Target, serine hydroxymethyltransferase from Bacillales: MIILEREQSYVMVTQNDHAKIAGKIAQNCKKDYFFELERTPEVLLAIKEHDRGWIELDTSPVWNDKTDKPYSFIDYPTELKIPFYKKGLDEVEKMSKYAGLLCSLHYSSLLQDATQSVVKEFWNEEKQRNKRLSKELGLKENADKNETLMYQLDLLKFSDYLSLYISLNEPGDNKRNHPFFQNGFPQLFLFVTDKPIVAHWENLETVSLSFSPLKNELEVQLPYKEVLKDQIEKKGILEAYKDTTLSIRKVTFK

Starting minibinder, 65 residues: MRYIVRVRIRTNNWDLFFSLIIIFGENLISFSSEGDDFVLEFEMDDDQIDELESIADRYNDHYER

Predicted starting complex, target first:
């Protein structure tokens, strides 16, 4: 769950809805941002589905007693989420072997050298998935050394981070932007740009990009629930979340 | 007896950030900013600190080359 805290509420966005927006961002990128056009539909599928493991977790938000807040994707307990990451990757592979490989590379690249047993087991299992799928797809080299896959991972990461920008920040308020976005997005797409793309709120509904990778202006609709803190006190996070009406935020990238 | 200490790490690396929150999510007590860097605060024992340092060293080598 992506959570933006307000004085009286939590603005809660599911990882799956965020990933759908990342997919729309990537779909609207100029052709130069796709290394191999033949694989474009499978790359877009990977981006759209990269957070599939969160679908079940986000239906039942959990309270973090240590911080006195709901768990977000940032502080979610590792032993609880890892099994669902595996389930999500299994499901993406059933949709496409290529998308499954790309999502598996995304997760496994972050978890190398972890010593916690549940994480190490997951990393080993995903390394075996990577080997199996590389063979089935006819790749001649290790997937983590494949220049095409590494470029497509950068597209996934950029699309993910730009989607997070609109979920983690107050609309229209650049002063309250997470500092993580201040220097822009680290993806340079090898030979397309030599400077980070920087996002900036132009108004309450518009994000401008310093160097837009998009074909055209893109409007997205972000589903969210604004869960009231007094309802959480009254009936707990789960019932407060379930009883909250779904809302839509419109954002235009340009 | 394990000693739990507060540990701060600062980074402008998205991959290090995601690695740390996946591995140590439940140990995170806050995140904030200092200048252009993201600052993570964890509560950890000695074994967890050793793991965090090993992970961070991997990403530092990755950026300095």
């Amino acid at each position: 769950m992506i959570i933006l805290e307000r004085e009286q509420s939590y603005v809660m966005v599911t990882q799956n809805d965020h990933a759908k927006i990342a997919g729309k961002i990537a779909q609207n990128c100029k052709k130069d941002y796709f290394f191999e056009l033949e694989r474009t539909p499978e790359v877009l599928l990977a981006i759209k589905e990269h957070d599939r493991g969160w679908i079940e977790l986000d239906t039942s938000p959990v309270w973090n007693d240590k911080t006195d807040k709901p768990y977000s994707f940032i502080d979610y307990p590792t032993e609880l989420k890892i099994p669902f990451y595996k389930k999500g990757l299994d499901e993406v592979e059933k949709m496409s072997k290529y998308a499954g490989l790309l999502c598996s590379l995304h997760y496994s690249s972050l978890l190398q050298d972890a010593t916690q047993s549940v994480v190490k087991e997951f990393w080993n299992e995903e390394k075996q998935r990577n080997k199996r799928l590389s063979k089935e797809l006819g790749l001649k080299e290790n997937a983590d050394k494949n220049e095409t896959l590494m470029y497509q991972l950068d597209l996934l990461k950029f699309s993910d981070y730009l989607s997070l920008y609109i979920s983690l920040n107050e609309p229209g308020d650049n002063k309250r932007n997470h500092p993580f976005f201040q220097n822009g997005f680290p993806q340079l797409f090898l030979f397309v740009t030599d400077k980070p793309i920087v996002a900036h709120w132009e108004n309450l509904e518009t994000v401008s990009l310093s160097f837009s990778p998009l074909k055209n202006e893109l409007e997205v609709q972000l589903p969210y629930k604004e869960v009231l803190k007094d309802q959480i006190e009254k009936k707990g996070i789960l019932e407060a979340y379930k009883d909250t009406t779904l809302s839509i935020r419109k954002v235009t990238f340009k | 007896m394990r000693y739990i200490v507060r540990v701060r790490i600062r980074t402008n690396n998205w991959d290090l950030f995601f690695s740390l929150i996946i591995i140590f999510g439940e140990n995170l007590i806050s995140f904030s900013s200092e200048g252009d860097d993201f600052v993570l605060e964890f509560e950890m024992d000695d074994d967890q600190i050793d793991e965090l340092e090993s992970i961070a060293d991997r990403y530092n080598d990755h950026y300095e080359r």

The site combines helical target residues, including Thr78, Leu110, Lys157 and Tyr161, with loops around Phe73–Pro77, Leu111–Gln116 and Pro179–Pro186. The binder meets it with two helices and part of a sheet. Every residue numbered above 65 in what follows is the target's, and the rest are the binder's. All structures and binding effects here are predicted, not measured. Each step is compared with the baseline, meaning the best design up to that point.

The first step is F17M+G25F, both in helix 1. Phe17 packs against Ile74 and Phe180, while Gly25 just grazes Ile74, Asp75, Tyr76 and Thr78. With F17M+G25F installed, the binder is predicted to be far inferior. The model cannot place it reliably, so there are no new contacts to read. A ring may not fit where glycine sits so near the target, or methionine may be a poor substitute for Phe17.

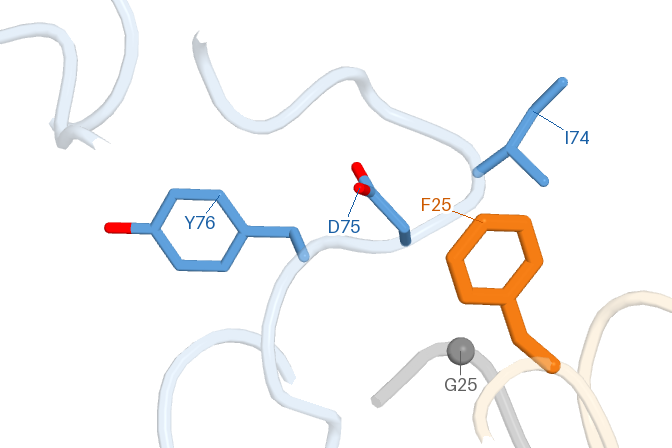
G25F beside target Ile74, Asp75 and Tyr76, with the old side chain gray, the new one orange and target residues blue, as in all the close-ups. Each close-up shows one of several predicted models, with close polar atoms joined by dashes; the discussion ignores those that don't recur across predictions.

L28M changes a loop leucine that only brushes Thr67, Ile74 and Asp75. Binding-wise, the variant is modelled as essentially unchanged. Methionine settles against Ile74 and Asp75, but trading one medium hydrophobic side chain for another apparently gains little here. Leu28 stays.

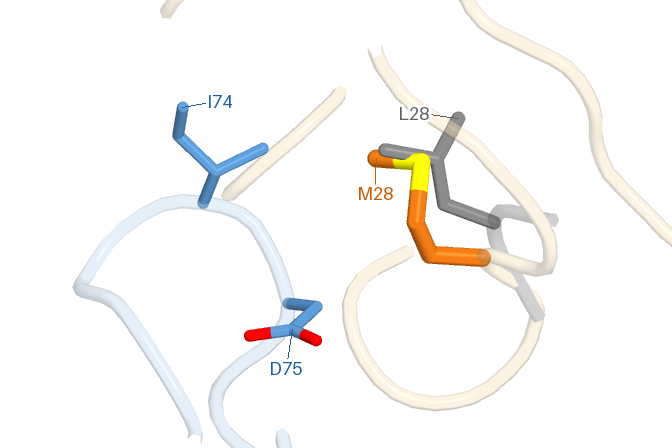
L28M with target Ile74 and Asp75.

F17E returns to the ring lying against Ile74 and Phe180, this time alone. From what the model says, it likely diminishes binding severely, and no trustworthy pose emerges. A carboxylate between two nonpolar side chains would give up water without finding a partner, which probably explains the loss.

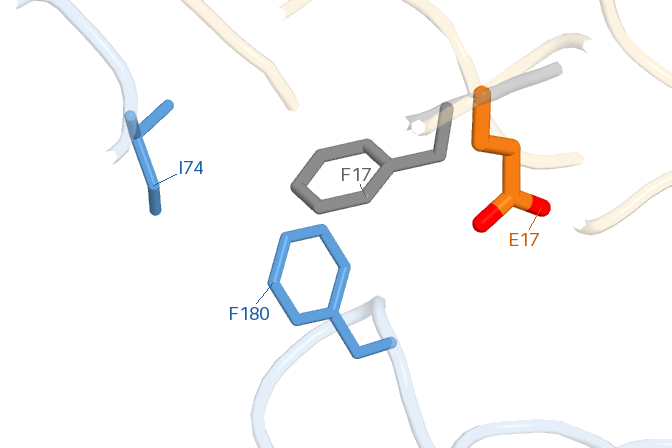
F17E with target Ile74 and Phe180.

S33L is on strand 2, where the small serine rests against Pro179. When you put it into the binder, predicted affinity rises. Leucine reaches Leu168 and Phe180, while Phe17 picks up Phe73 and Leu28 closes onto Ile74 and Asp75. Extra nonpolar packing seems to outweigh the loss of Phe180 contacts by Trp14 and Phe38, and of Arg58's hydrogen bond to Gln112. S33L joins the baseline.

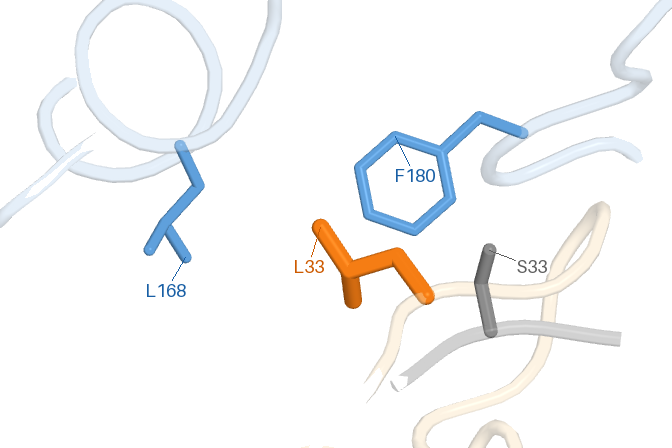
S33L with target Leu168 and Phe180, the old binder overlaid on the new pose.

Next comes N27Y+R58Y. Asn27, in helix 1, hardly reaches Lys66. Arg58, in helix 2, packs against Gln112, hydrogen-bonds to its backbone and forms a salt bridge with Asp113. With both installed, the model expects a superior binder. Tyr27 finds no stable partner, and Tyr58 keeps only the packing against Gln112. The pose shifts, bringing Phe17 and Phe18 onto Phe180 and Thr11 onto Asn183, while Trp14 leaves Leu164 and Leu168. The new seating may be the benefit, but neither mutation can be credited alone. Both are carried forward.

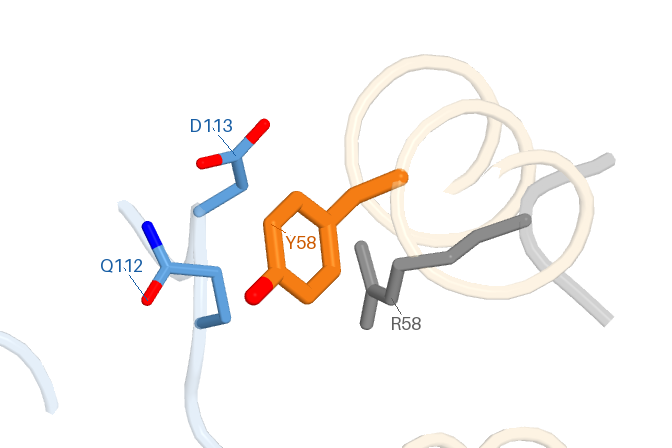
R58Y with target Gln112 and Asp113.

T11D+N12T+W14M+F31L alters several neighbouring contacts. In the loop before helix 1, Thr11 touches Asn183 and Asn12 touches Pro186. Trp14 spreads across His106, Leu110, Lys157, Tyr161 and Pro186, and Phe31 on strand 2 covers His178, Pro179 and Phe180. Binding-wise, the variant is predicted to be improved. Asp11 hydrogen-bonds to Asn183, Thr12 packs against that same residue, and Met14 fits against Tyr161 and Phe181. Leu31 only skims the target, while Phe18 gains Leu164 and Leu33 gains Pro179. Smaller side chains may let this face seat better, helped by the new polar bond, though the individual contributions are unknown. All four enter the baseline.

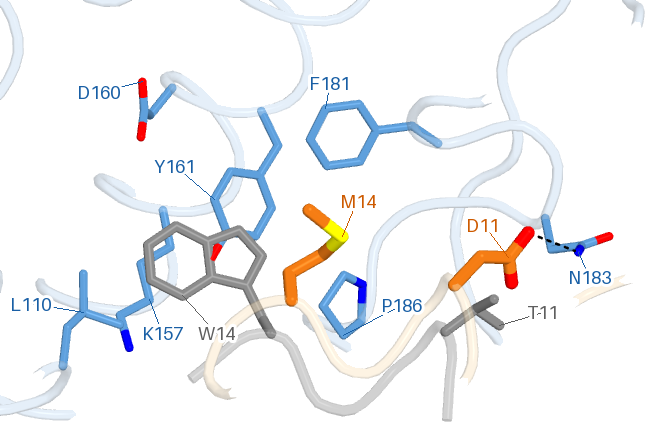
W14M and T11D with target residues including Tyr161, Phe181, Asn183 and Pro186.

M14I+Y58S replaces the methionine against Tyr161 and Phe181, and the tyrosine against Gln112. From what the model says, the pair likely weakens binding. Ile14 keeps both aromatic partners and adds Pro186, and Ser58 hydrogen-bonds to Asp113. Elsewhere in helix 2, however, Ser54 loses its bond to Asp113, and Tyr59 loses its packing on Ser109 and its bond to the Leu110 backbone. A loosened helix 2 is a plausible cause, though the branched isoleucine could contribute. Neither is kept.

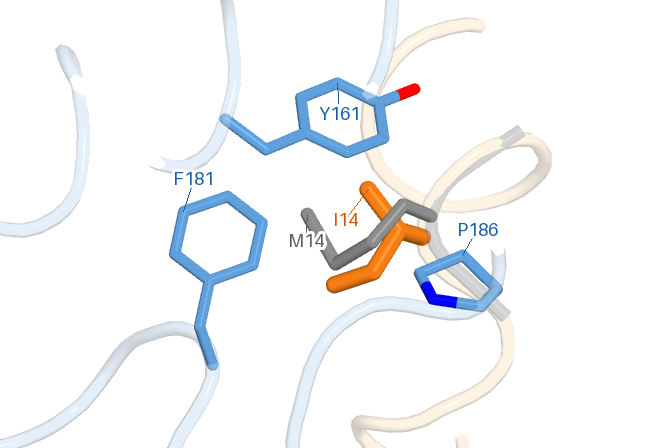
M14I with target Tyr161, Phe181 and Pro186.

E26D shortens a helix 1 glutamate that lies against Pro77 and hydrogen-bonds to Thr78, backbone included. When you put it into the binder, computed affinity roughly holds. Aspartate keeps Pro77 but loses the bonds to Thr78, suggesting that they contribute little. The baseline keeps Glu26.

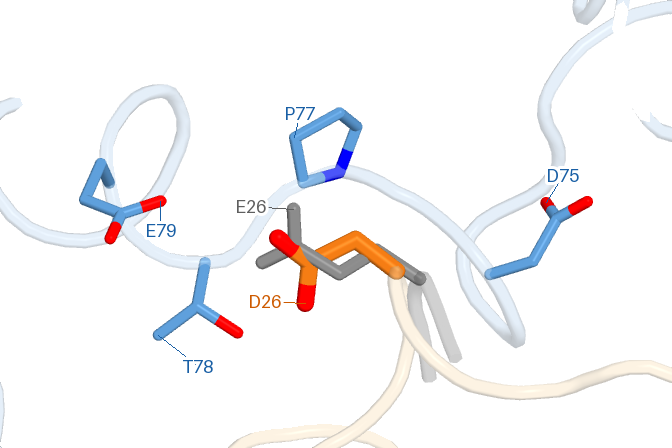
E26D with target Asp75, Pro77, Thr78 and Glu79.

Now take L33V+Y59Q. Leu33 sits against Pro179. Tyr59, in helix 2, packs against Ser109, Leu110 and Gln112 and hydrogen-bonds to the backbone from Ser109 through Gln112. With these installed, the binder is expected to be markedly inferior. Val33 still touches Pro179 and adds Gln182, but Gln59 has no lasting contact, and Met14 and Phe18 lose Phe181 and Leu164, respectively. Removing the ring at 59 looks the likelier culprit, although this step does not isolate it. The pair is dropped.

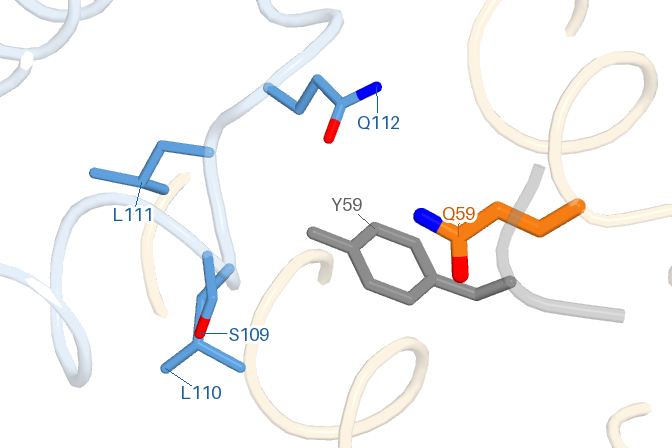
Y59Q with target Ser109, Leu110, Leu111 and Gln112.

F18L+E26A+E51K+I55A involves both helices. Phe18 nestles among Phe73, Leu110, Tyr161 and Leu164, and Glu26 meets Pro77 and Thr78. Glu51 packs against Ala114 and Thr115 and hydrogen-bonds to Thr115 and the Thr115–Gln116 backbone, while Ile55 rests on Asp113 and Ala114. Binding-wise, the prediction is badly impaired, with no dependable pose. Shrinking two hydrophobic side chains probably costs packing, and lysine cannot accept hydrogen bonds as glutamate does. The blame cannot be divided, and none of the four is kept.

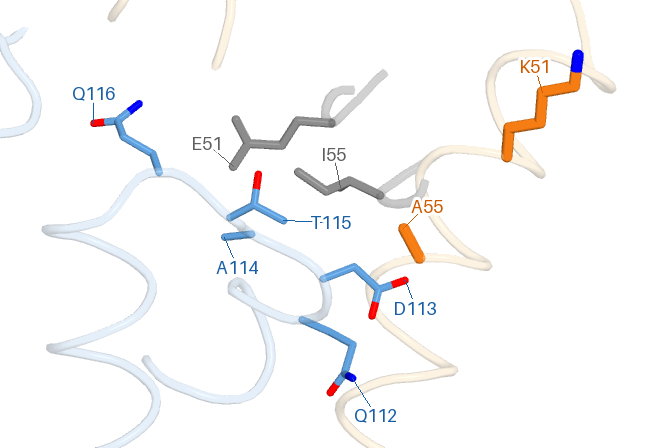
E51K and I55A with target Gln112 through Gln116, the variant overlaid on the earlier design's pose.

Y59F removes only the hydroxyl from the tyrosine that packs and bonds along Ser109–Gln112. From what the model says, it likely has little effect on binding. Phenylalanine retains packing against Leu110 and none of the hydrogen bonds. Taken with the glutamine variant, this suggests that the ring matters more than the hydroxyl. Tyr59 remains.

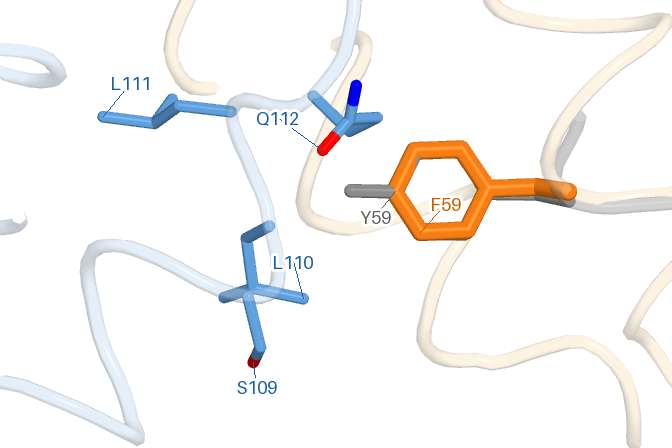
Y59F with target Ser109, Leu110, Leu111 and Gln112.

E43Q neutralizes a strand 3 glutamate that forms a salt bridge with Lys66. When you put it into the binder, modelled affinity stays about level. Glutamine makes no persistent contact, so the bridge seems dispensable, as ion pairs often are when water competes for them. Glu43 is retained.

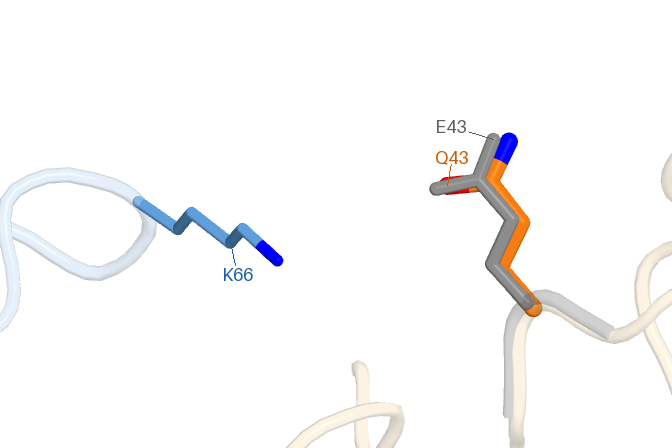
E43Q with target Lys66.

I55W enlarges the helix 2 side chain resting on Asp113 and Ala114. With it installed, the binder is predicted to be much poorer. Tryptophan barely grazes Gln112 and Asp113, and the effects spread. Met14 and Thr12 gain contacts, but Asp11 loses its bond to Asn183, Asp15 leaves Leu110, and the Ile22 backbone loses its bond to Thr78. The indole is probably too bulky and disturbs how the whole binder sits, so Ile55 stays.

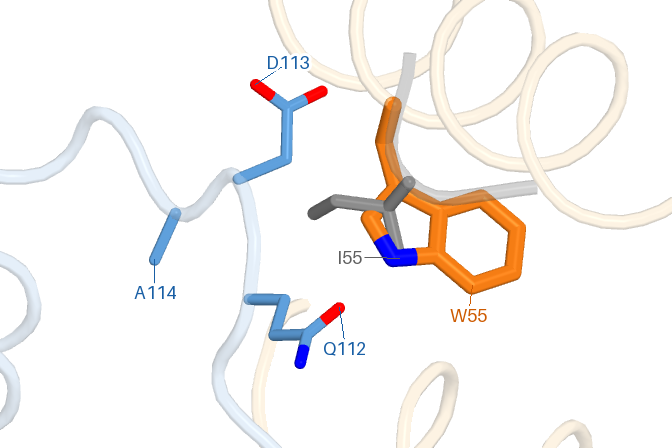
I55W with target Gln112, Asp113 and Ala114.

In F18Y+I21L+L33A+Y59F, Phe18 starts among Phe73, Leu110, Tyr161 and Leu164. Ile21 packs against Phe73 and Ile74, with its backbone bonded to Lys81. Leu33 touches Pro179, and Tyr59 lies along Ser109–Gln112. Binding-wise, the variant is computed to be impaired. Tyr18 and Phe59 each touch only Leu110, Leu21 moves to Phe180, and Ala33 meets Gln182. Since Y59F alone is about neutral, suspicion falls on the other mutations, perhaps through a hydroxyl in the greasy pocket at 18 or poorer packing at 21 and 33. The baseline stands.

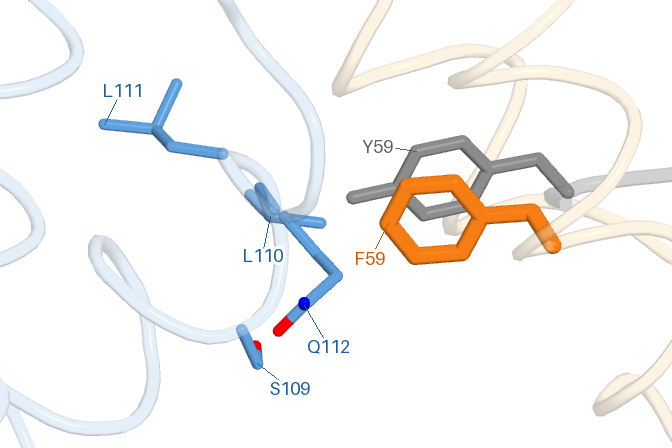
Y59F with target Ser109, Leu110, Leu111 and Gln112.

F38Q replaces a strand 3 ring that packs against Pro179 and Phe180. From what the model says, it likely leaves binding about where it was. Glutamine still touches Pro179 and hydrogen-bonds to its backbone, while Asp11 adds a bond to the Asn183 backbone and Leu33 reaches Arg176. These gains may offset the lost aromatic contact. The mutation is not adopted.

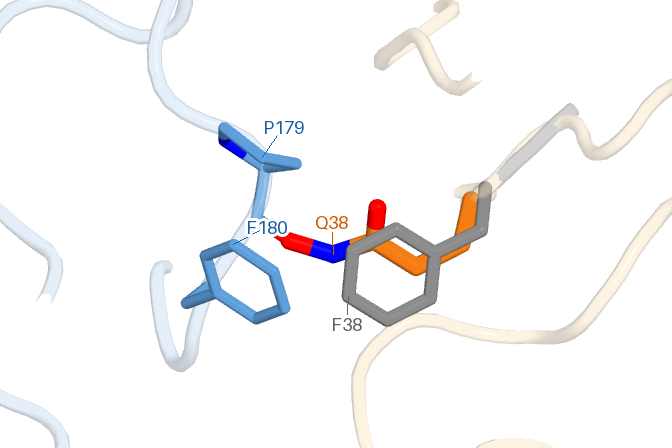
F38Q with target Pro179 and Phe180.

The best design overall carries T11D+N12T+W14M+N27Y+F31L+S33L+R58Y. It is predicted to bind far better than the start, with a confidently modelled interface.

Its sequence: MRYIVRVRIRDTNMDLFFSLIIIFGEYLISLSLEGDDFVLEFEMDDDQIDELESIADYYNDHYER

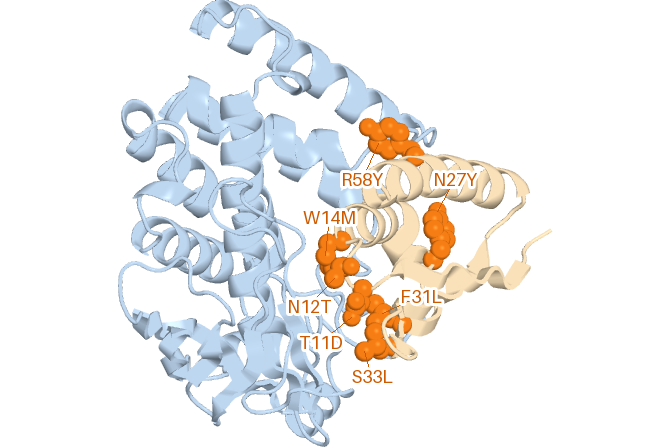
The whole final complex, with the target pale blue, the binder pale orange and side chains that differ from the start as orange spheres.

For this target, the predictions favor a hydrophobic face on helix 1: Phe17 against Phe180, Phe18 among Phe73, Leu110, Tyr161 and Leu164, and Ile21 against Phe73 and Ile74. Ile22 and Ile23 add packing against Leu111 and backbone bonds to Thr78, while Asp15 pairs with Lys157, although those three were never varied. Leucine at 33 is the only mutation predicted to help on its own. Met14 against Tyr161 and Phe181, and Asp11 bonded to Asn183, belong to a favorable combination.

On helix 2, the preferred designs have a compact hydrophobic residue at 55, tyrosine at 58 and an aromatic ring at 59, with Glu51 bonding to Thr115 and Gln116. Positions 26, 28, 38 and 43 each tolerate the single replacement tried, so their particular contacts appear to be lower priorities. The clearest things to avoid are a negative charge at 17 and tryptophan-sized bulk at 55. With less certainty, because the mutations came in groups, the predictions also discourage a large residue at 25, replacing Phe18, shrinking Leu33 or Ile55, reversing the charge at 51, and removing the rings at 58 or 59.